# Refining a nanobody against an Aspergillus CFEM domain-containing protein

The target was a CFEM domain-containing protein from Aspergillus.

Target sequence: MKLSAIFAIGLASLAASQSINDVPKCAVPCLQDAVKSETSCGASDFKCACKGDNYKKVQSASTGCVIKACGQDVAIEQVVPAVQKLCGK

Starting nanobody, numbered sequentially along the chain: QVQLQESGGGLVQAGGSLRLSCAASGNLFSYTSMGWYRQAPGKEREFVASILRDGTTNYADSVKGRFTISRDNAKNTVYLQMNSLKPEDTAVYYCAVINIVNLWDRIIYRYWGQGTQVTVSS

In silico complex, binder last:
């Protein structure tokens, strides 16, 4: 009787978590807010956010937030490579 | 361009305190942060503390609660108060000004002082 909770919640959560798990947690709200404000993508739809002009718009809008929330070293050394990897850049 | 003059390093016993100062001069209009890095012999330079233009501070976990960064905007001077010093804090401490022109294209300019030696004896 408890198997349905594991089945539905676990699979959906795992898939979404894996797409952003490599991005430092301090940056995730910054990126999601930028996706929401600058694109027609869903806030967690990073496949959409990585395409075309969306990539540049999200980067530009999120920069200040990322530096403030993560500090400059984490932003430079961890956030940038993780986002580039996420977007296949 | 930007010039950085550090002072306040020296020899201190474990548990002691030092205050580092760094006076910055030149064109600071567009800087992102001022801060401190350190480099022990045989190790890579590592982040210690930073202060952003809006006053937000960040610290390495190894120094949280012991070190305090502050800034005097009128003097363009950043300070590092180092309390409860440990032998593992021994390093050359570098003042830094960092200008992140474009984070995502990695257009980042780092300006360094000459470094000041901090030695913590056990």

Every structure and binding outcome here was computed, and none was measured.

## Round 1: Ile108Leu

Predicted affinity following Ile108Leu in the binder's CDR3 decreased relative to the starting design, which remained the reference, or best design so far. Both side chains rested against the target's Ile76, but the binder's framework residue Tyr37 lost its hydrogen bond to the target's Gln72. Leucine branches one carbon farther from the backbone than isoleucine, so the change in shape may have nudged the binder's seating.

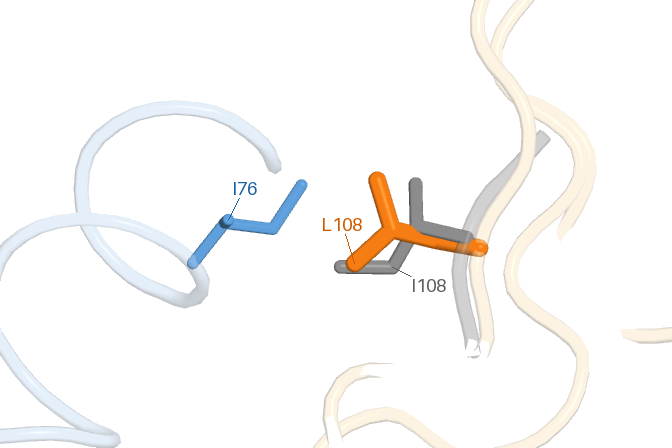
Ile108Leu beside the target's Ile76, with the old side chain gray, the new one orange and target residues blue. These views use one predicted model apiece and draw its polar contacts as dashes; the text counts only contacts that most of the models share.

## Round 2: Leu103His and Ile108Trp

For Leu103His with Ile108Trp, both in CDR3, the predicted call was far worse. Leu103 had nestled among the target's Thr63, Ala75, Ile76 and Val80, and Ile108 had met Ile76, but the variant could not be placed reliably. Either a polar ring on that greasy patch or the bulk of tryptophan could have been responsible.

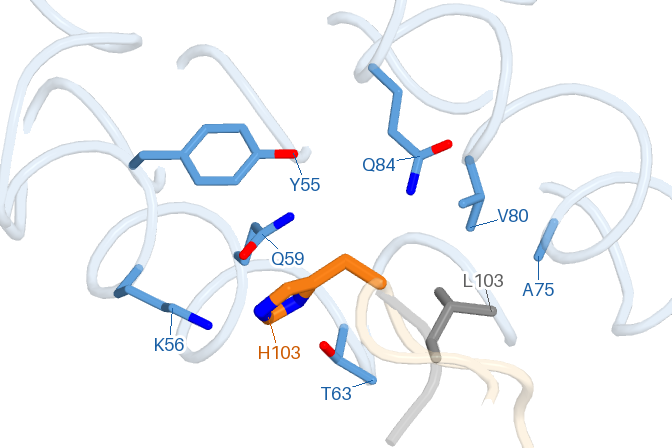
Leu103His near the target's Thr63, Ala75 and Val80, with the variant laid onto the earlier design's pose.

## Round 3: Ile108Val

The model said Ile108Val strengthened the interface, and this variant became the reference. Valine kept the contact with the target's Ile76, while the binder's Ile100 gained one with the target's Gln72. Valine branches close to the backbone like isoleucine but is a carbon smaller. Together with the leucine result, this suggested that a compact, early-branching side chain let CDR3 settle better.

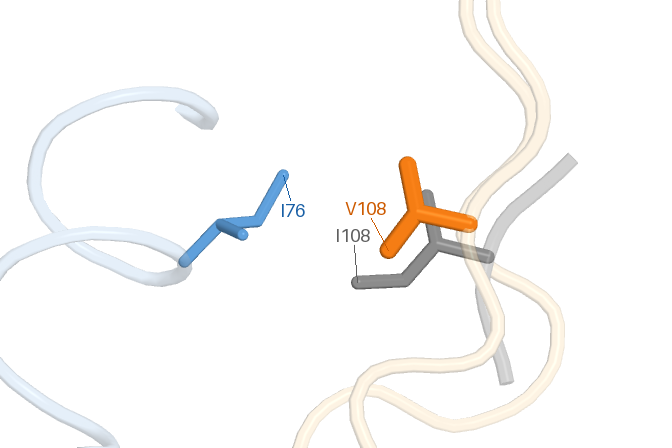
Ile108Val beside the target's Ile76.

## Round 4: Met34Ser and Asn58His

Carrying Met34Ser in CDR1 and Asn58His in CDR2, the binder was predicted to attach more firmly, and both swaps joined the reference. Position 34 had no steady target contact in either form. Asn58 had only grazed the target, whereas His58 hydrogen-bonded to the backbone of its Lys68 and Gly71 and lay against Cys70 and Gly71.

The binder's Ser33 also gained contact with the target's Gln72, and its Thr56 a hydrogen bond to Lys68, although its Arg110 lost a salt bridge to Asp73. Histidine offers polar nitrogens on a flat ring, a plausible match for exposed backbone at the end of a helix, but neither swap was tested alone.

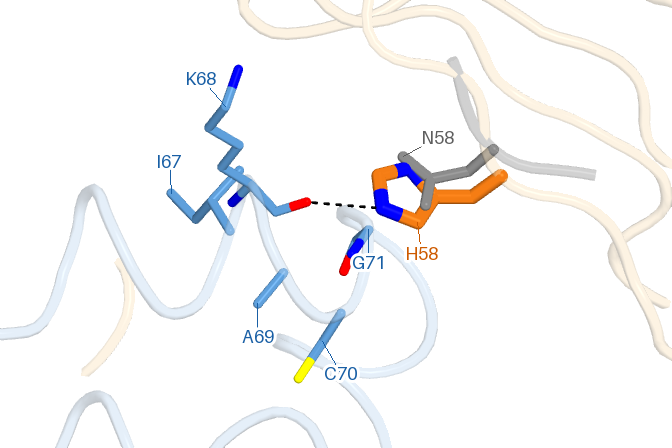
Asn58His beside the target's Lys68, Cys70 and Gly71.

## Round 5: Leu103His

Predicted affinity following Leu103His alone fell sharply against the reference. Leucine's fit among the target's Thr63, Ala75, Ile76 and Val80 gave way to an uncertain binding position. This swap was therefore harmful without Ile108Trp, probably because burying histidine's nitrogens on a largely nonpolar surface costs them their bonds to water.

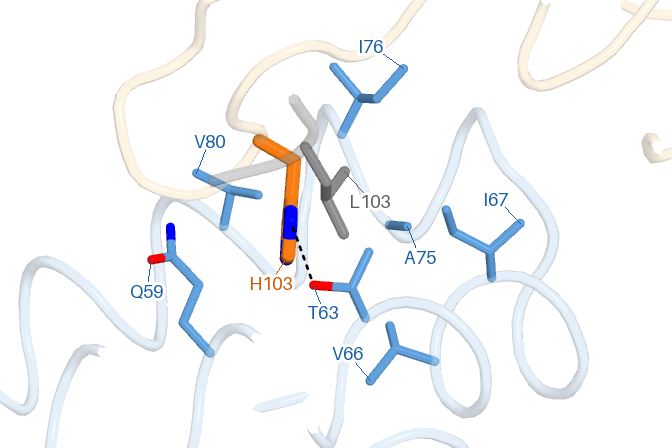
Leu103His among the target's Thr63, Ala75, Ile76 and Val80.

## Round 6: Ser50Asn and Leu52Asn

For the CDR2 pair Ser50Asn and Leu52Asn, the computed verdict was far worse. Asn50 preserved serine's hydrogen bond to the target's Gln72 and pressed against it too, while the binder's Ser33 stopped lying against that residue. Leu52 had covered the target's Ile67 and Lys68, which Asn52 scarcely reached. Losing that nonpolar cover seemed the likelier cause, though the swaps were not separated.

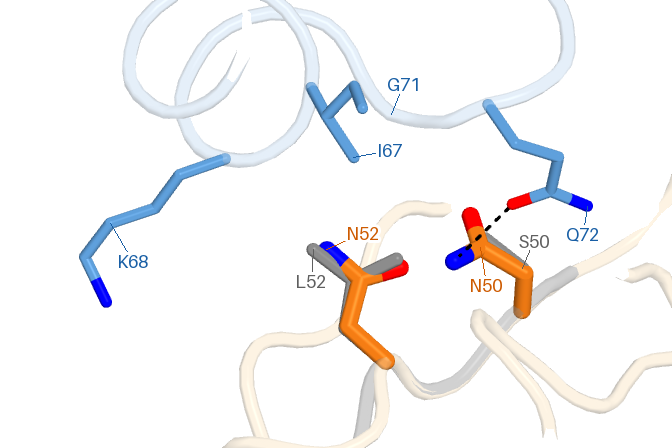
Leu52Asn and Ser50Asn near the target's Ile67, Lys68 and Gln72.

## Round 7: Ile100Thr and Arg106Thr

The model said Ile100Thr with Arg106Thr, both in CDR3, greatly weakened the interface, and it found no dependable arrangement for the complex. Ile100 had touched the target's Ile67, Gln72 and Ile76, and Arg106 had leaned on its Val80. Threonine is more polar than isoleucine and much shorter than arginine, so either swap may have stripped away useful packing.

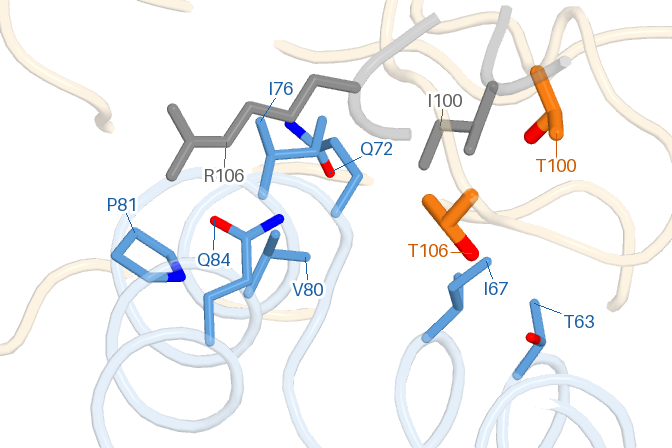
Arg106Thr and Ile100Thr near the target's Ile67, Ile76 and Val80, with the variant laid onto the earlier design's pose.

## Round 8: Leu103Lys

Carrying Leu103Lys, the binder was expected to attach far less firmly. Its placement again became uncertain. The target's Thr63, Ala75, Ile76 and Val80, which had cradled leucine, offered no negative charge to balance lysine. As with histidine, a polar group appeared unwelcome here.

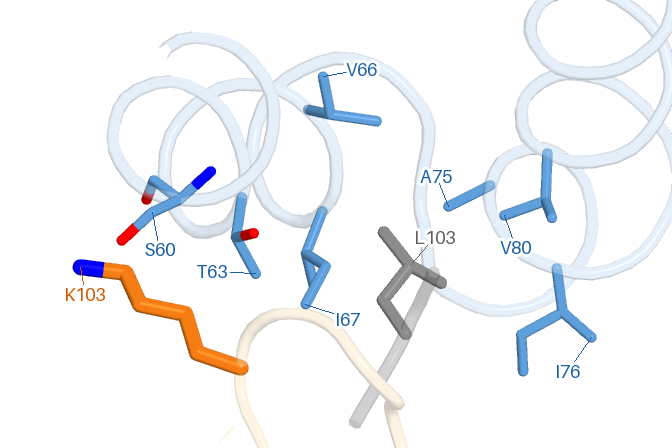
Leu103Lys near the target's Thr63, Ala75, Ile76 and Val80, with the variant laid onto the earlier design's pose.

## Round 9: Ile98Met and Trp104Phe

Predicted affinity following Ile98Met and Trp104Phe in CDR3 dropped steeply. Met98 kept the contact with the target's Gln72 and added Ile76. Phe104, like tryptophan, lay against the target's Gln59, Val79, Val80 and Val83, but the hydrogen bonds to Thr63, the Gln59 backbone and Gln84 were gone. Contacts also shifted elsewhere, including loss of the bond from the binder's Thr56 to the target's Lys68.

Phenylalanine lacks tryptophan's ring NH, so it can supply packing but no side-chain hydrogen bond. That may explain the decline, although Met98 could have contributed.

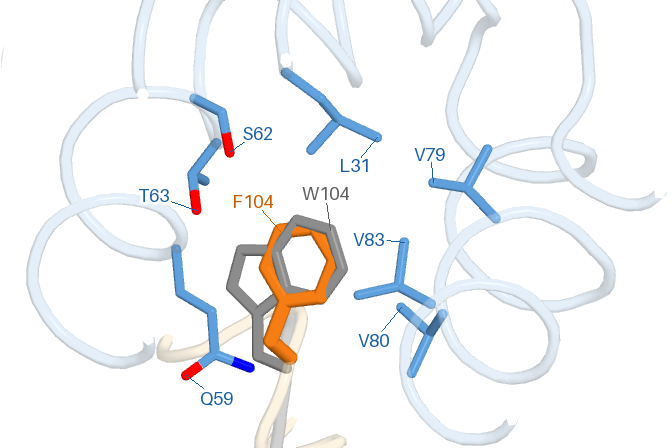
Trp104Phe among the target's Gln59, Thr63, Val79, Val80 and Val83.

## Round 10: Leu28Ile and Arg110Tyr

For Leu28Ile in CDR1 with Arg110Tyr in CDR3, the predicted call was worse, and neither was kept. Position 28 made no lasting target contact before or after. Arg110 had formed a salt bridge with the target's Glu77, while uncharged Tyr110 only brushed Ile76 and Glu77. The binder's Tyr37 also lost its hydrogen bond to the target's Asp73. These losses might have mattered, but the pair could not show which swap was responsible.

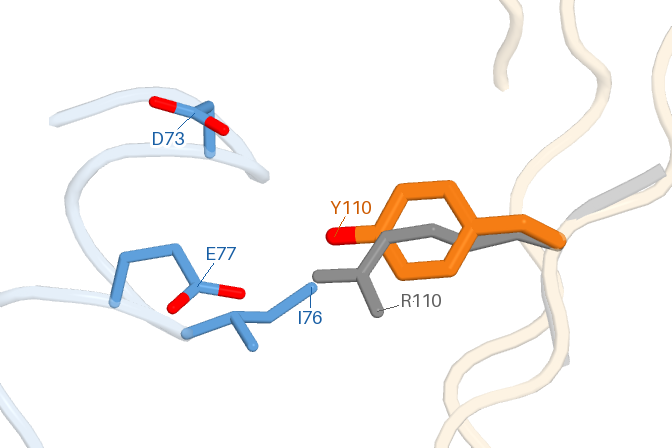
Arg110Tyr near the target's Asp73, Ile76 and Glu77.

## Round 11: Leu52Ile and Leu103Pro

According to the model, Leu52Ile in CDR2 with Leu103Pro in CDR3 weakened the interface severely. Ile52 still met the target's Lys68 but no longer Ile67. Pro103 retained only the target's Thr63, giving up Ala75, Ile76 and Val80, and the neighboring Trp104 lost its hydrogen bond to the target's Gln59 backbone. Proline is short and restricts the backbone, so it may have both uncovered the patch and distorted the loop.

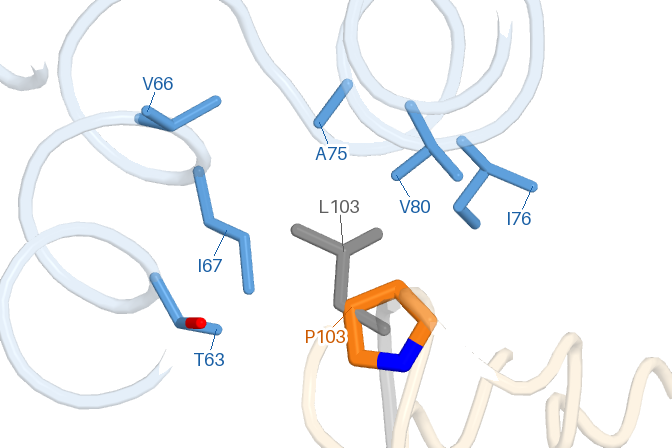
Leu103Pro near the target's Thr63, Ala75, Ile76 and Val80.

## Round 12: Ser33Asn and His58Gln

Carrying Ser33Asn in CDR1 and His58Gln in CDR2, the binder was predicted to hold far less firmly. Asn33 engaged the target's Gln72 much as serine had. Gln58 hydrogen-bonded to the backbone of the target's Ile67 and Lys68, but lost histidine's contacts with Cys70 and Gly71.

The binder's Arg110 regained its salt bridge to the target's Asp73, while its Phe47, Thr56 and Ile100 each lost an interaction. A flexible amide may have been a poor substitute for the ring, though Asn33 could not be ruled out.

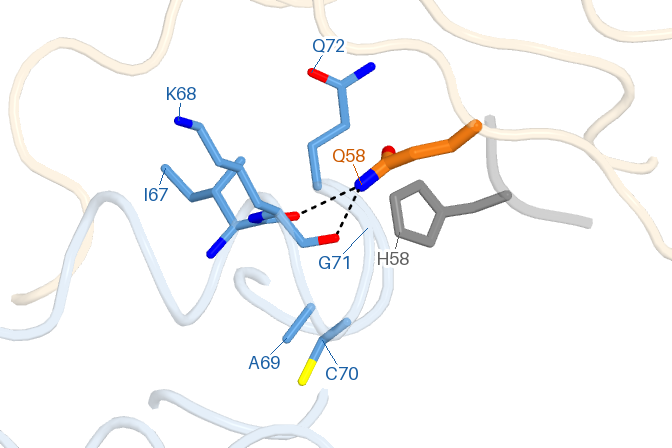
His58Gln beside the target's Ile67, Lys68, Cys70 and Gly71.

## Round 13: Leu52Ile and Trp104Ala

Computed affinity following Leu52Ile and Trp104Ala was much lower than for the reference, and no trustworthy pose emerged. Alanine's methyl group could hardly replace a ring that had spanned the target's Gln59, Val79, Val80 and Val83 and hydrogen-bonded to Thr63. Ile52 may have added to the damage by fitting the target's Ile67 and Lys68 less well than leucine.

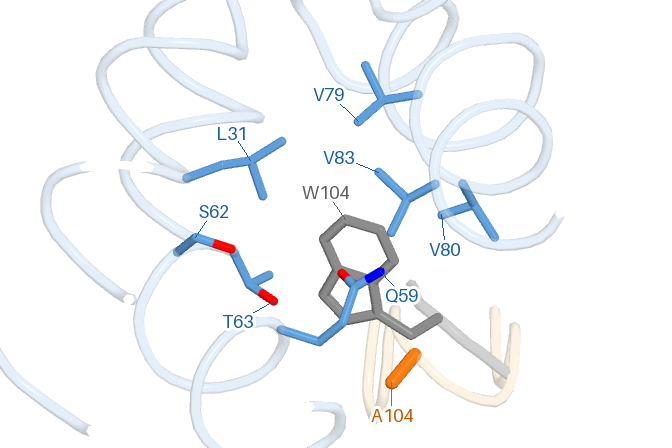
Trp104Ala near the target's Gln59, Thr63, Val79, Val80 and Val83.

## Round 14: Ile98Ser and Trp104Val

For Ile98Ser with Trp104Val, the prediction was far worse, with the binder's position unresolved. Serine offered less surface than Ile98 had laid against the target's Gln72. Valine kept position 104 hydrophobic but lacked tryptophan's reach and ring NH. Either swap could have loosened CDR3.

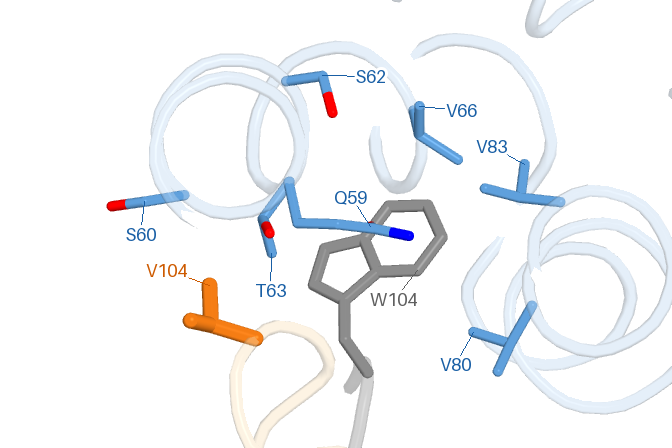
Trp104Val near the target's Gln59, Thr63, Val80 and Val83.

## Round 15: Ile98Tyr and Leu103Phe

The model said Ile98Tyr with Leu103Phe left the interface much weaker. Tyr98 reached the target's Ile76 as well as Gln72, and Phe103 kept leucine's partners while adding the target's Ile67. However, the binder's Ile100 lost Ile67, its Ser33 no longer lay against Gln72, and its Thr56 lost the bond to Lys68. The larger rings may have gained their contacts by crowding out existing ones.

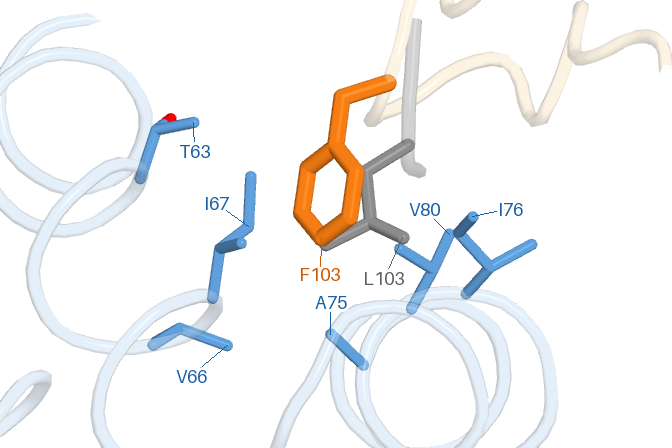
Leu103Phe among the target's Thr63, Ile67, Ala75, Ile76 and Val80, with the old binder laid onto the new pose.

## Round 16: Phe29Ser and Arg110Tyr

Carrying Phe29Ser in CDR1 and Arg110Tyr in CDR3, the binder was predicted to attach more firmly, and it became the reference. Neither residue at position 29 contacted the target steadily. Tyr110 again gave up the salt bridge to the target's Glu77 for a glancing touch on Ile76 and Glu77, and the binder's Ser33 lost its packing against the target's Gln72.

The contacts did not explain the gain. Since Arg110Tyr had fared worse alongside Leu28Ile, the accompanying CDR1 swap seemed to matter, perhaps through loop shape.

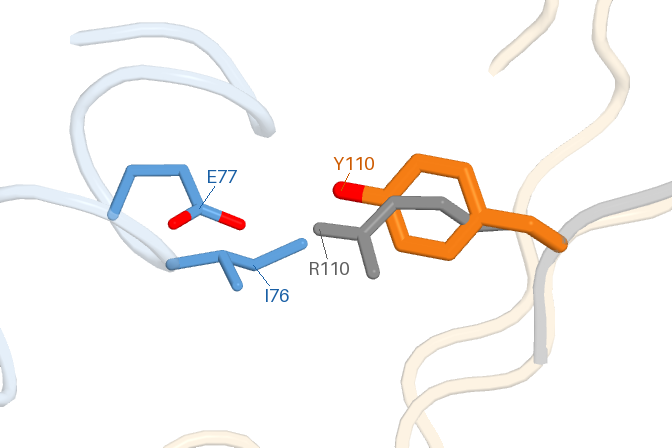
Arg110Tyr beside the target's Ile76 and Glu77.

## Round 17: Leu103Phe and Trp104Leu

Predicted affinity following Leu103Phe and Trp104Leu fell far below that of the reference. Phe103 touched the target's Thr63, Ala75 and Val80 but lost Ile76. Leu104 met the target's Tyr55 and Gln59 and formed a backbone hydrogen bond to Gln84, abandoning Val79, Val80, Val83 and tryptophan's hydrogen bonds. The binder's Tyr37 also lost its hold on the target's Asp73, and its Ser50 the bond to Gln72, suggesting that changes in CDR3 had unsettled the wider interface.

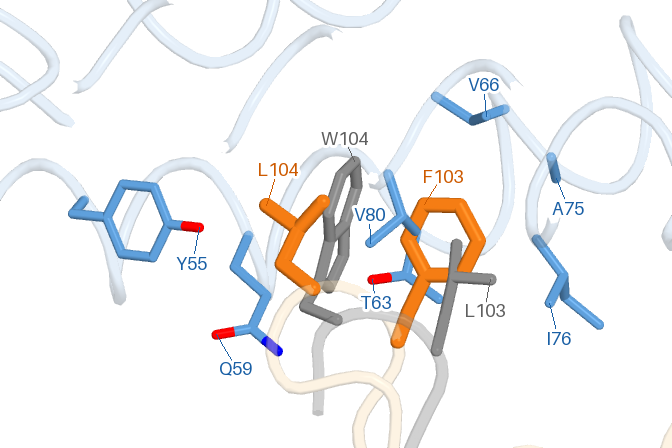
Trp104Leu and Leu103Phe near the target's Tyr55, Gln59, Thr63 and Val80.

## The final design

The best design came from round 16 and carried Phe29Ser, Met34Ser, Asn58His, Ile108Val and Arg110Tyr. It was predicted to bind far better than the starting nanobody, with a confidently modelled interface.

Final sequence: QVQLQESGGGLVQAGGSLRLSCAASGNLSSYTSSGWYRQAPGKEREFVASILRDGTTHYADSVKGRFTISRDNAKNTVYLQMNSLKPEDTAVYYCAVINIVNLWDRIVYYYWGQGTQVTVSS

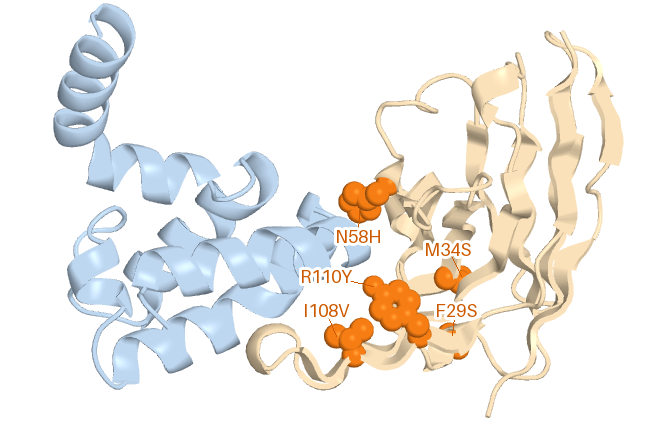
The whole final complex, with the target pale blue, the binder pale orange and side chains that differ from the start as orange spheres.

## What this target wants from a binder

The predictions favored a hydrophobic CDR3 fitted to the target's helices. They supported leucine at binder position 103 against the target's Thr63, Ala75, Ile76 and Val80, and tryptophan at 104 for both packing and hydrogen bonding around Gln59, Thr63 and the nearby valines. Compact valine was preferred at 108, and the best design retained Ile98, Ile100 and Arg106.

Around the target's Ile67 to Asp73, the favored binder combined nonpolar cover from Leu52 with polar partners. Its Asp54 and Thr56 engaged Lys68, its His58 met exposed backbone, and its Ser33, Tyr37 and Ser50 bonded to Gln72, with Tyr37 and Phe47 against Asp73. The salt bridge to the target's Glu77 appeared dispensable.

The predictions argued most directly against histidine or lysine at binder position 103 and leucine at 108. With less certainty, because the swaps came in pairs, they also disfavored shrinking Trp104, putting proline or bulky rings in place of Leu103, and replacing Ile98, Ile100, Leu52 or His58.